Designing a nanobody against a bacterial ArsC family protein

Target sequence: MVDARKERIDADAAWTILSSRPLVITARGKKVTEWQTTDTNKEAILKAAMGPSGNLRAPTLRLKDRIVVGFHEDFYKATFAP

Starting nanobody: QVQLQESGGGLVQAGGSLRLSCAASGSTSSIQLMGWYRQAPGKQRELVAHSFSDGLTGYADSVKGRFTISRDNAKNTVYLQMNSLKPEDTAVYYCNAIVSRGYDDYEQYWGQGTQVTVSS

Modelled complex:
């Protein structure tokens, strides 16, 4: 019997991941927002991307030019089921 | 709560094939997405394939045309058929599930990983 694992990524680690791409997509509820990953936007991006526990929201998907934080099914399908 | 069990890893020669399985148990009706990720030594874990609950699939560019994800809903199991394997496919392969907890609240579950080693 094998256990499922949860990953916990604090704000510093999250920014390292998020800033590795020029764009971040945050999916929160029905809202999908695109951000340029700049220091000017850092605070706003982290506010949208971090959960109430201070950890990066699940799921996180790393693409060539962007990172997607949160789950929005229609967005995932549009992106990954062409 | 969801438990994921991977199987099917091993050593295979370049050009060969391997089939991974991931059986999900527990509260499986809440699963929105299952998929496979992989992590090679010294690298970040990366997406390989997704299987959506309605049967749609998606793949990373590096595996398109060589890997196929499929799902058996009766067994709550996803498969990754890996063909034309290359040494660069060597990694630990992790099963992943995204589970809804309601009200735009999701959890991500991981299996223990299964080693795939492709020799030249």

The nanobody starts against a hydrophobic patch formed by the target's Pro59, Leu61, Phe71 and helical Tyr76, with target Lys6, Arg57 and Lys77 supplying positive charges around it. Residues are numbered sequentially along each chain, without an antibody scheme. All structures and binding outcomes here come from computation, and none has been measured. Each mutant is made from, and compared with, the working design, meaning the best so far.

Q: What does Thr28Ile/Gln32Glu/Leu56Ser/Gly58Ile do to the nanobody?

A: Predicted affinity is about the same, so the starting design stays. In CDR2, Ile58 reaches target Tyr76 and Phe80, while the shorter Ser56 only grazes target Lys77. In CDR1, position 32 loses target Phe71, and position 28 makes no lasting contact either way. Gains and losses may cancel.

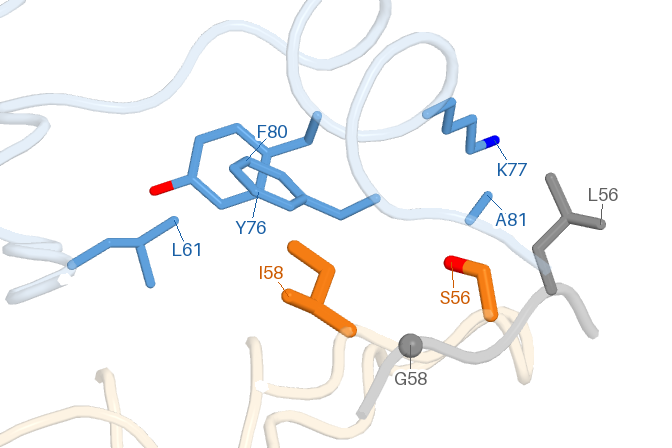
Gly58Ile and Leu56Ser near target Tyr76, Lys77 and Phe80, with old side chains gray, new ones orange and target residues blue. In every panel, a dashed line is a polar contact in that particular model; a bond that most other predictions lack is treated as absent in the text.

Q: How does Gln108Glu, in CDR3, fare?

A: The modelled interaction gets stronger, and the change joins the working design. Glu108 still rests on target Pro59 and adds a hydrogen bond to the backbone of target Thr60. A carboxylate is a good acceptor for a backbone NH, which may explain the gain.

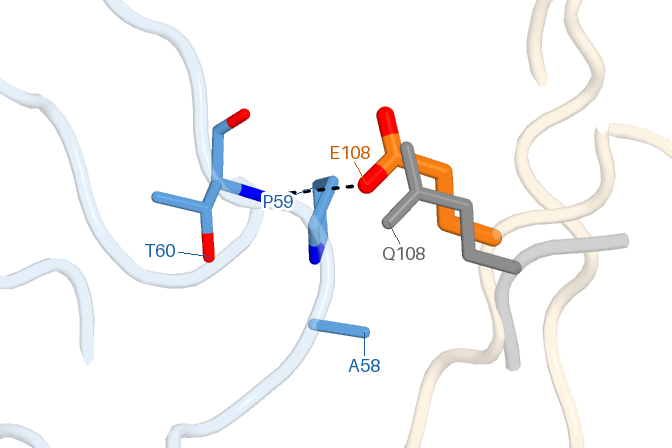
Gln108Glu beside target Ala58, Pro59 and Thr60.

Q: What about Tyr109Lys, next door?

A: The calculation favors it, and it is carried forward. Tyr109 only brushes target Ala4 in the preceding design, and Lys109 has no stable partner. Elsewhere, the binder's Leu33 gains target Phe71, while its Asp104 and Glu107 lose some packing. These contacts offer no clear explanation.

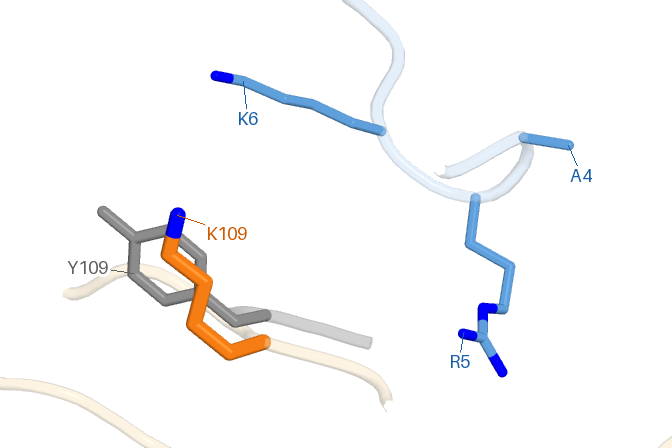
Tyr109Lys near target Ala4, Arg5 and Lys6.

Q: What follows from Gln32Phe in CDR1?

A: Predicted affinity is lower, so Gln32 stays. Both side chains lie against target Phe71. Pairing two aromatic rings sounds attractive, but it brings no new partner here, and the contacts leave the loss unexplained.

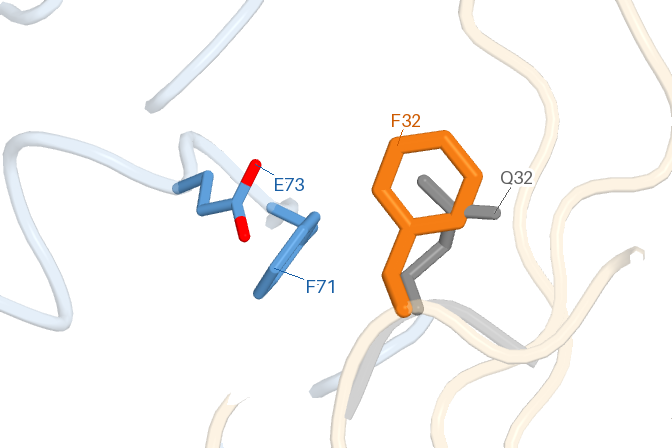
Gln32Phe with target Phe71 and Glu73.

Q: What happens with Thr28Ile/Gln32Glu/Gly58Val/Glu108Gln?

A: This mutant is strongly disfavored by the calculation and has no reliable docked arrangement. It gives up the glutamate that bonds to target Thr60 and puts a charge where the binder meets target Phe71. Either could hurt, but the changes cannot be separated.

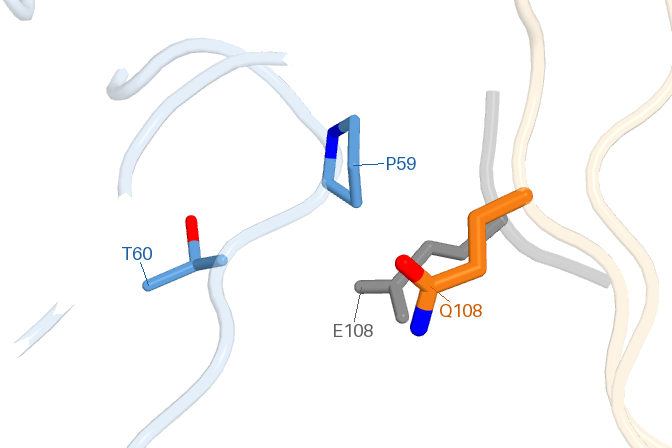
Glu108Gln near target Pro59 and Thr60, with the mutant laid onto the earlier design's pose.

Q: How does Leu33Pro affect CDR1?

A: It is expected to reduce affinity sharply. Leu33 spans target Phe71 and Tyr76, whereas proline reaches only Phe71. Losing the hydrophobic bridge between the two rings is a likely cause, and proline may also constrain the backbone.

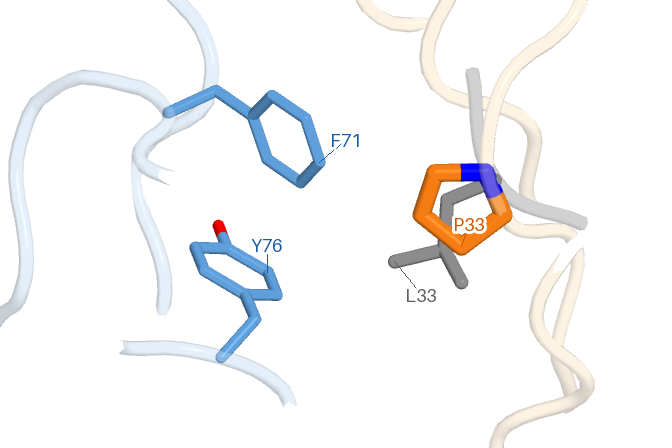
Leu33Pro beside target Phe71 and Tyr76.

Q: What comes of Phe52Lys/Asp54Tyr/Asp104Gln/Tyr106Leu?

A: The modelled interaction gets much weaker, and its geometry is uncertain. In the working design, the binder's Asp54 and Asp104 form salt bridges with target Lys77 and Arg57 respectively. Its Phe52 lies on target Tyr76, Lys77 and Ala81, and its Tyr106 on target Pro59 and Phe71. Both charges and both rings go at once, so blame cannot be assigned.

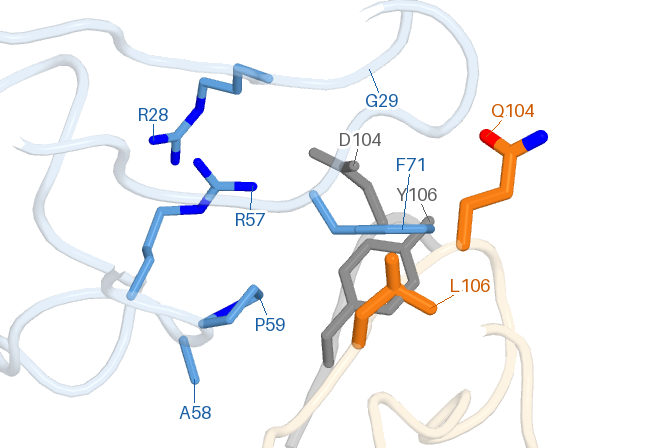
Tyr106Leu and Asp104Gln near target Arg57, Pro59 and Phe71, with the mutant laid onto the earlier design's pose.

Q: What is the effect of Ser53Arg in CDR2?

A: Predicted affinity hardly moves, and the working design keeps Ser53. Arginine could in principle pair with target Glu73, but like serine it only skims that residue. Contact with target Ala81 passes from the binder's Phe52 to its Leu56.

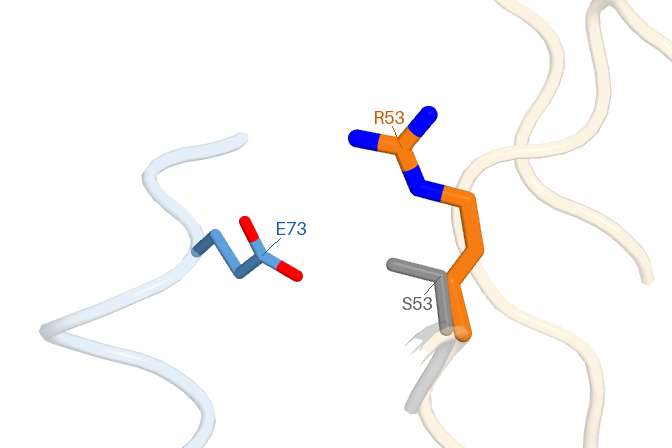
Ser53Arg near target Glu73.

Q: How does Phe52Lys/Asp54Gln/Thr57Leu/Tyr106Phe turn out?

A: The calculation heavily disfavors it and cannot place the nanobody with confidence. Lysine replaces a ring that sits beside target Lys77, and the acid paired with that residue disappears, so repulsion is plausible. Thr57 has only glancing contacts to lose, and position 106 stays aromatic.

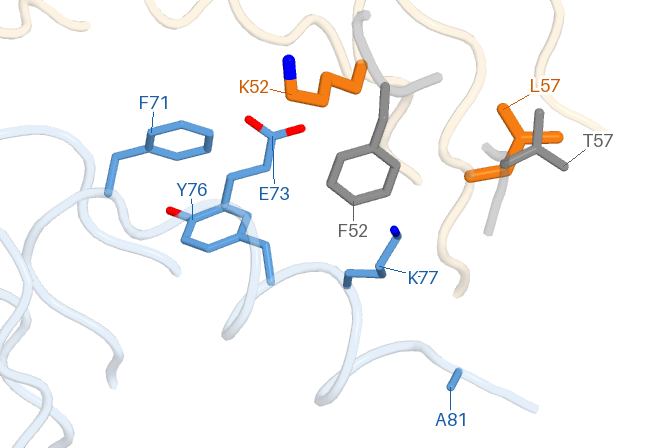
Phe52Lys and Thr57Leu near target Tyr76, Lys77 and Ala81.

Q: What does Asp104Lys do in CDR3?

A: Predicted affinity falls steeply, and the nanobody shifts position. Asp104 lies against target Arg28, hydrogen-bonds to the backbone of target Gly29 and pairs with target Arg57. Lysine loses all of this and merely brushes target Lys30. A positive charge probably suits this basic corner poorly.

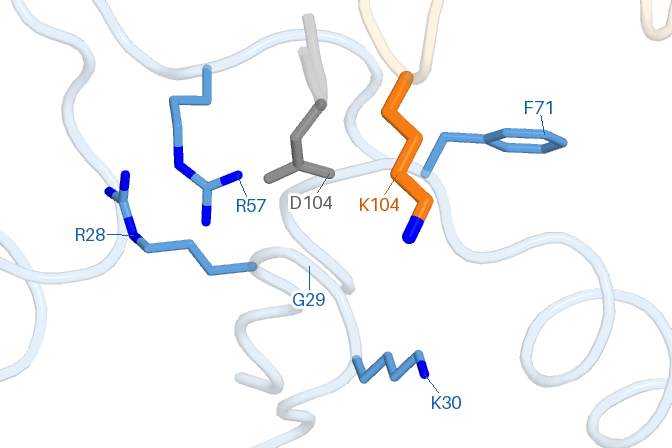
Asp104Lys among target Arg28, Gly29, Lys30 and Arg57.

Q: And Asp54Gly/Gly58Ser/Ile98Thr/Tyr106Phe?

A: A large drop in affinity is predicted, with no trustworthy pose. The binder's Ile98 normally nestles against target Pro59, Phe71 and Tyr76, and threonine is smaller and more polar. The acid that pairs with target Lys77 is also gone. Either loss may contribute.

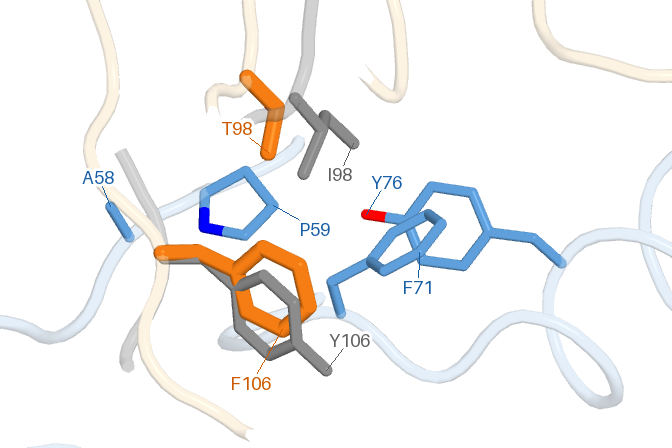
Tyr106Phe and Ile98Thr near target Pro59, Phe71 and Tyr76.

Q: How does Gly58Ile behave on its own?

A: The modelled interaction becomes far weaker. Isoleucine presses on target Phe80, which glycine scarcely reaches, but the nanobody moves. The binder's Phe52 loses target Ala81, and its Asp54 ends up near the like charge of target Glu73. The first mutant tolerates Ile58 among other changes, so the cost of this bulk seems to depend on context.

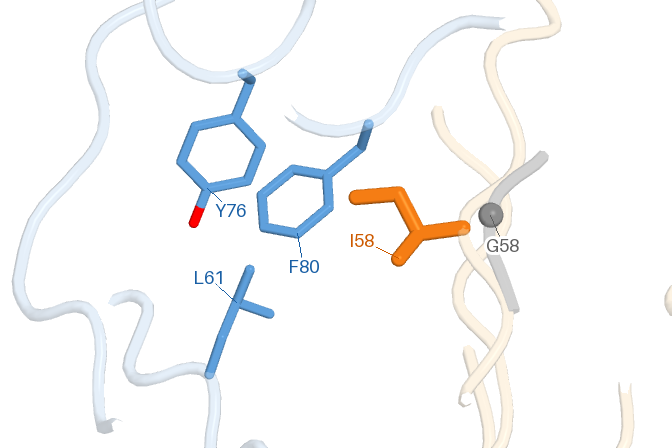
Gly58Ile near target Leu61, Tyr76 and Phe80, with the old binder laid onto the new pose.

Q: What results from Tyr59Asn/Tyr106Phe/Glu107Arg/Glu108Lys?

A: Predicted affinity is much lower, and no dependable complex emerges. Lys108 cannot accept a hydrogen bond from target Thr60 through its side chain, and Arg107 brings positive charge near target Lys6. These reversals are reasonable suspects, though neither is isolated. The binder's Tyr59 has only slight contact with target Phe80 to give up.

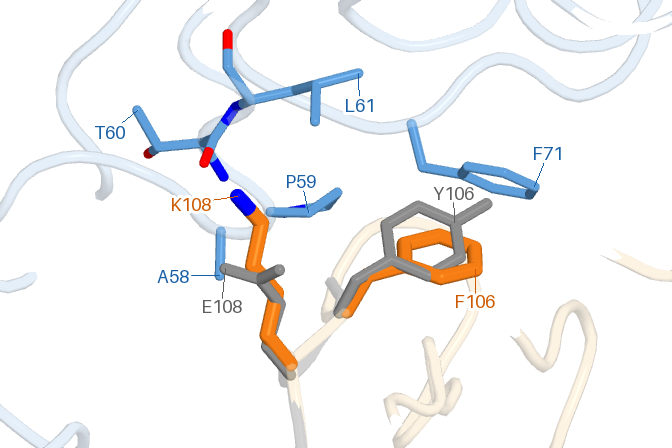
Glu108Lys and Tyr106Phe near target Pro59, Thr60 and Phe71, with the mutant laid onto the earlier design's pose.

Q: What does Tyr106Phe do alone?

A: The modelled interaction is essentially unchanged, and Tyr106 stays. Either ring sits against target Pro59 and Phe71, so the hydroxyl appears dispensable. The earlier combinations containing Phe106 therefore probably suffer from their other changes.

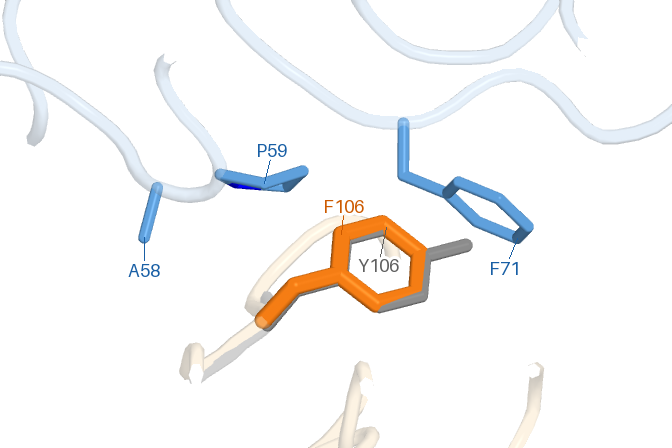
Tyr106Phe against target Ala58, Pro59 and Phe71.

Q: How does Leu33Asn compare with the working design?

A: It is strongly disfavored by the calculation. Asparagine keeps target Phe71 but loses target Tyr76, just as proline does. New hydrogen bonds from the binder's Ser53 to target Glu73 do not compensate. Together, the two mutants suggest that this pose needs a hydrophobic side chain reaching both rings.

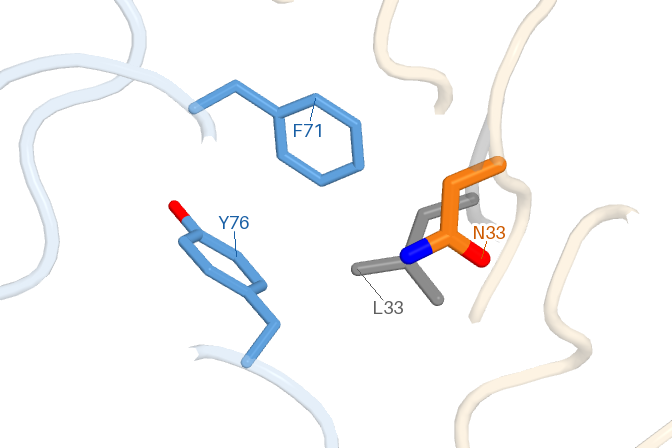
Leu33Asn beside target Phe71 and Tyr76.

Q: What happens with Phe52Ile/Gly58Ser/Tyr59Asp/Asp104Glu?

A: These changes are expected to reduce affinity greatly, and the binding geometry is unresolved. The binder loses the ring lying on target Tyr76 and Lys77, and its acid facing target Arg57 grows longer. Positions 58 and 59, at the edge of target Phe80, become more polar. No single cause can be picked out.

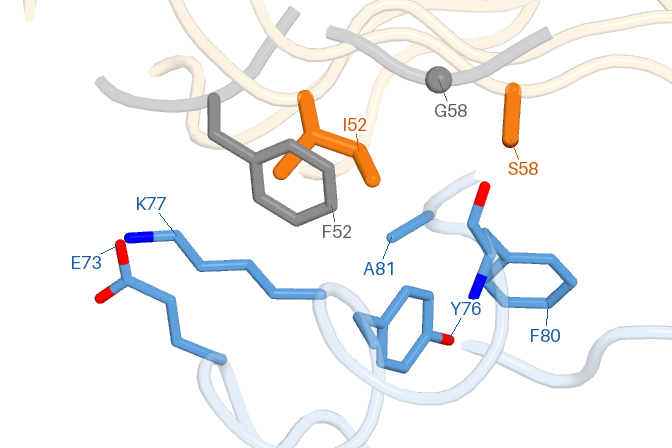
Phe52Ile and Gly58Ser near target Tyr76, Lys77 and Phe80.

Q: What does Gln32Phe/Phe52Tyr/Ser53Arg/Lys109Tyr do?

A: The modelled interaction gets stronger, and this becomes the working design. The nanobody settles into a different pose. Tyr52 leaves the target's helix to join Phe32 on target Phe71, the restored Tyr109 lies along target Arg5 and Lys6, and Arg53 has no lasting partner. The binder's framework Tyr37 trades packing on target Leu61 for hydrogen bonds to the backbone of target Thr60 and Arg62, while its Leu33 leaves both target rings. Phe32 alone is disfavored and Arg53 alone is neutral, so the predicted gain may come from the repositioning, and no one change can claim it.

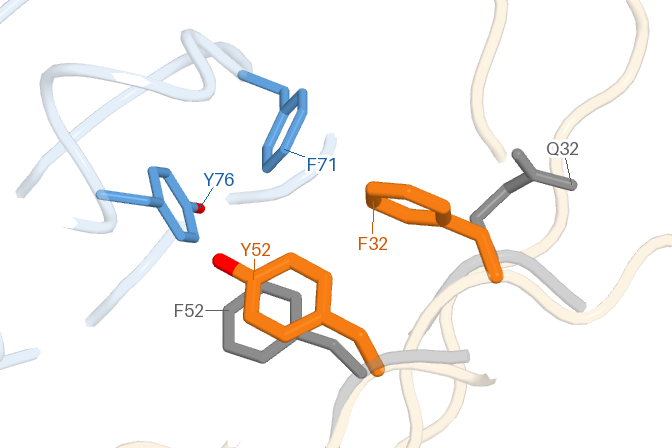
Phe52Tyr and Gln32Phe near target Phe71 and Tyr76, with the old binder laid onto the new pose.

That mutant is the best overall. It differs from the start by Gln32Phe/Phe52Tyr/Ser53Arg/Gln108Glu, has a confidently modelled interface, and is predicted to bind far more strongly.

Final nanobody: QVQLQESGGGLVQAGGSLRLSCAASGSTSSIFLMGWYRQAPGKQRELVAHSYRDGLTGYADSVKGRFTISRDNAKNTVYLQMNSLKPEDTAVYYCNAIVSRGYDDYEEYWGQGTQVTVSS

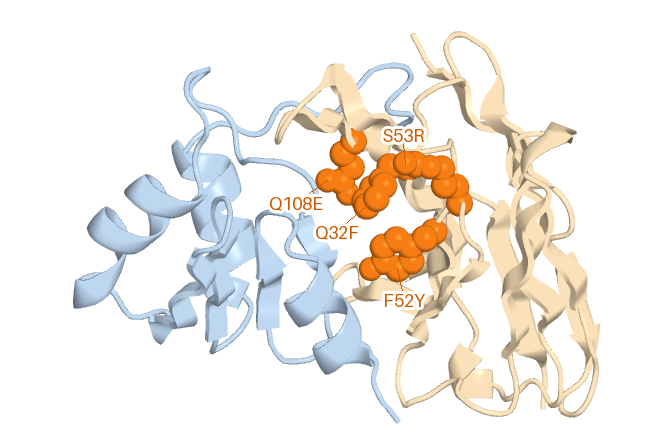
The final complex, with the target pale blue, the binder pale orange and side chains that differ from the start as orange spheres.

For this target, the predictions favor covering the hydrophobic patch with aromatic and aliphatic side chains. In the final pose, the binder's Phe32, Tyr52 and Tyr106 gather around target Phe71, and its Ile98 and Tyr106 cover target Pro59. Its Leu47 meets target Leu61, Leu63 and Phe80, and its His50 meets target Tyr76 and Phe80.

They also favor polar partners for the target's exposed strand. The binder's Glu108 bonds to the backbone of target Thr60, a gain seen in isolation, although it ends up near the like charge of target Glu7. Its Tyr37 and Leu47 also bond to the strand's backbone, and its Glu107 pairs with target Lys6.

In the earlier pose, the calculation favors an acid at binder position 104 and leucine at 33, and disfavors lysine at 104, proline or asparagine at 33, and isoleucine alone at 58. Combinations that remove CDR2 or CDR3 acids also fare badly. Those preferences may not survive a shift in pose, so each change is best judged again whenever the nanobody moves.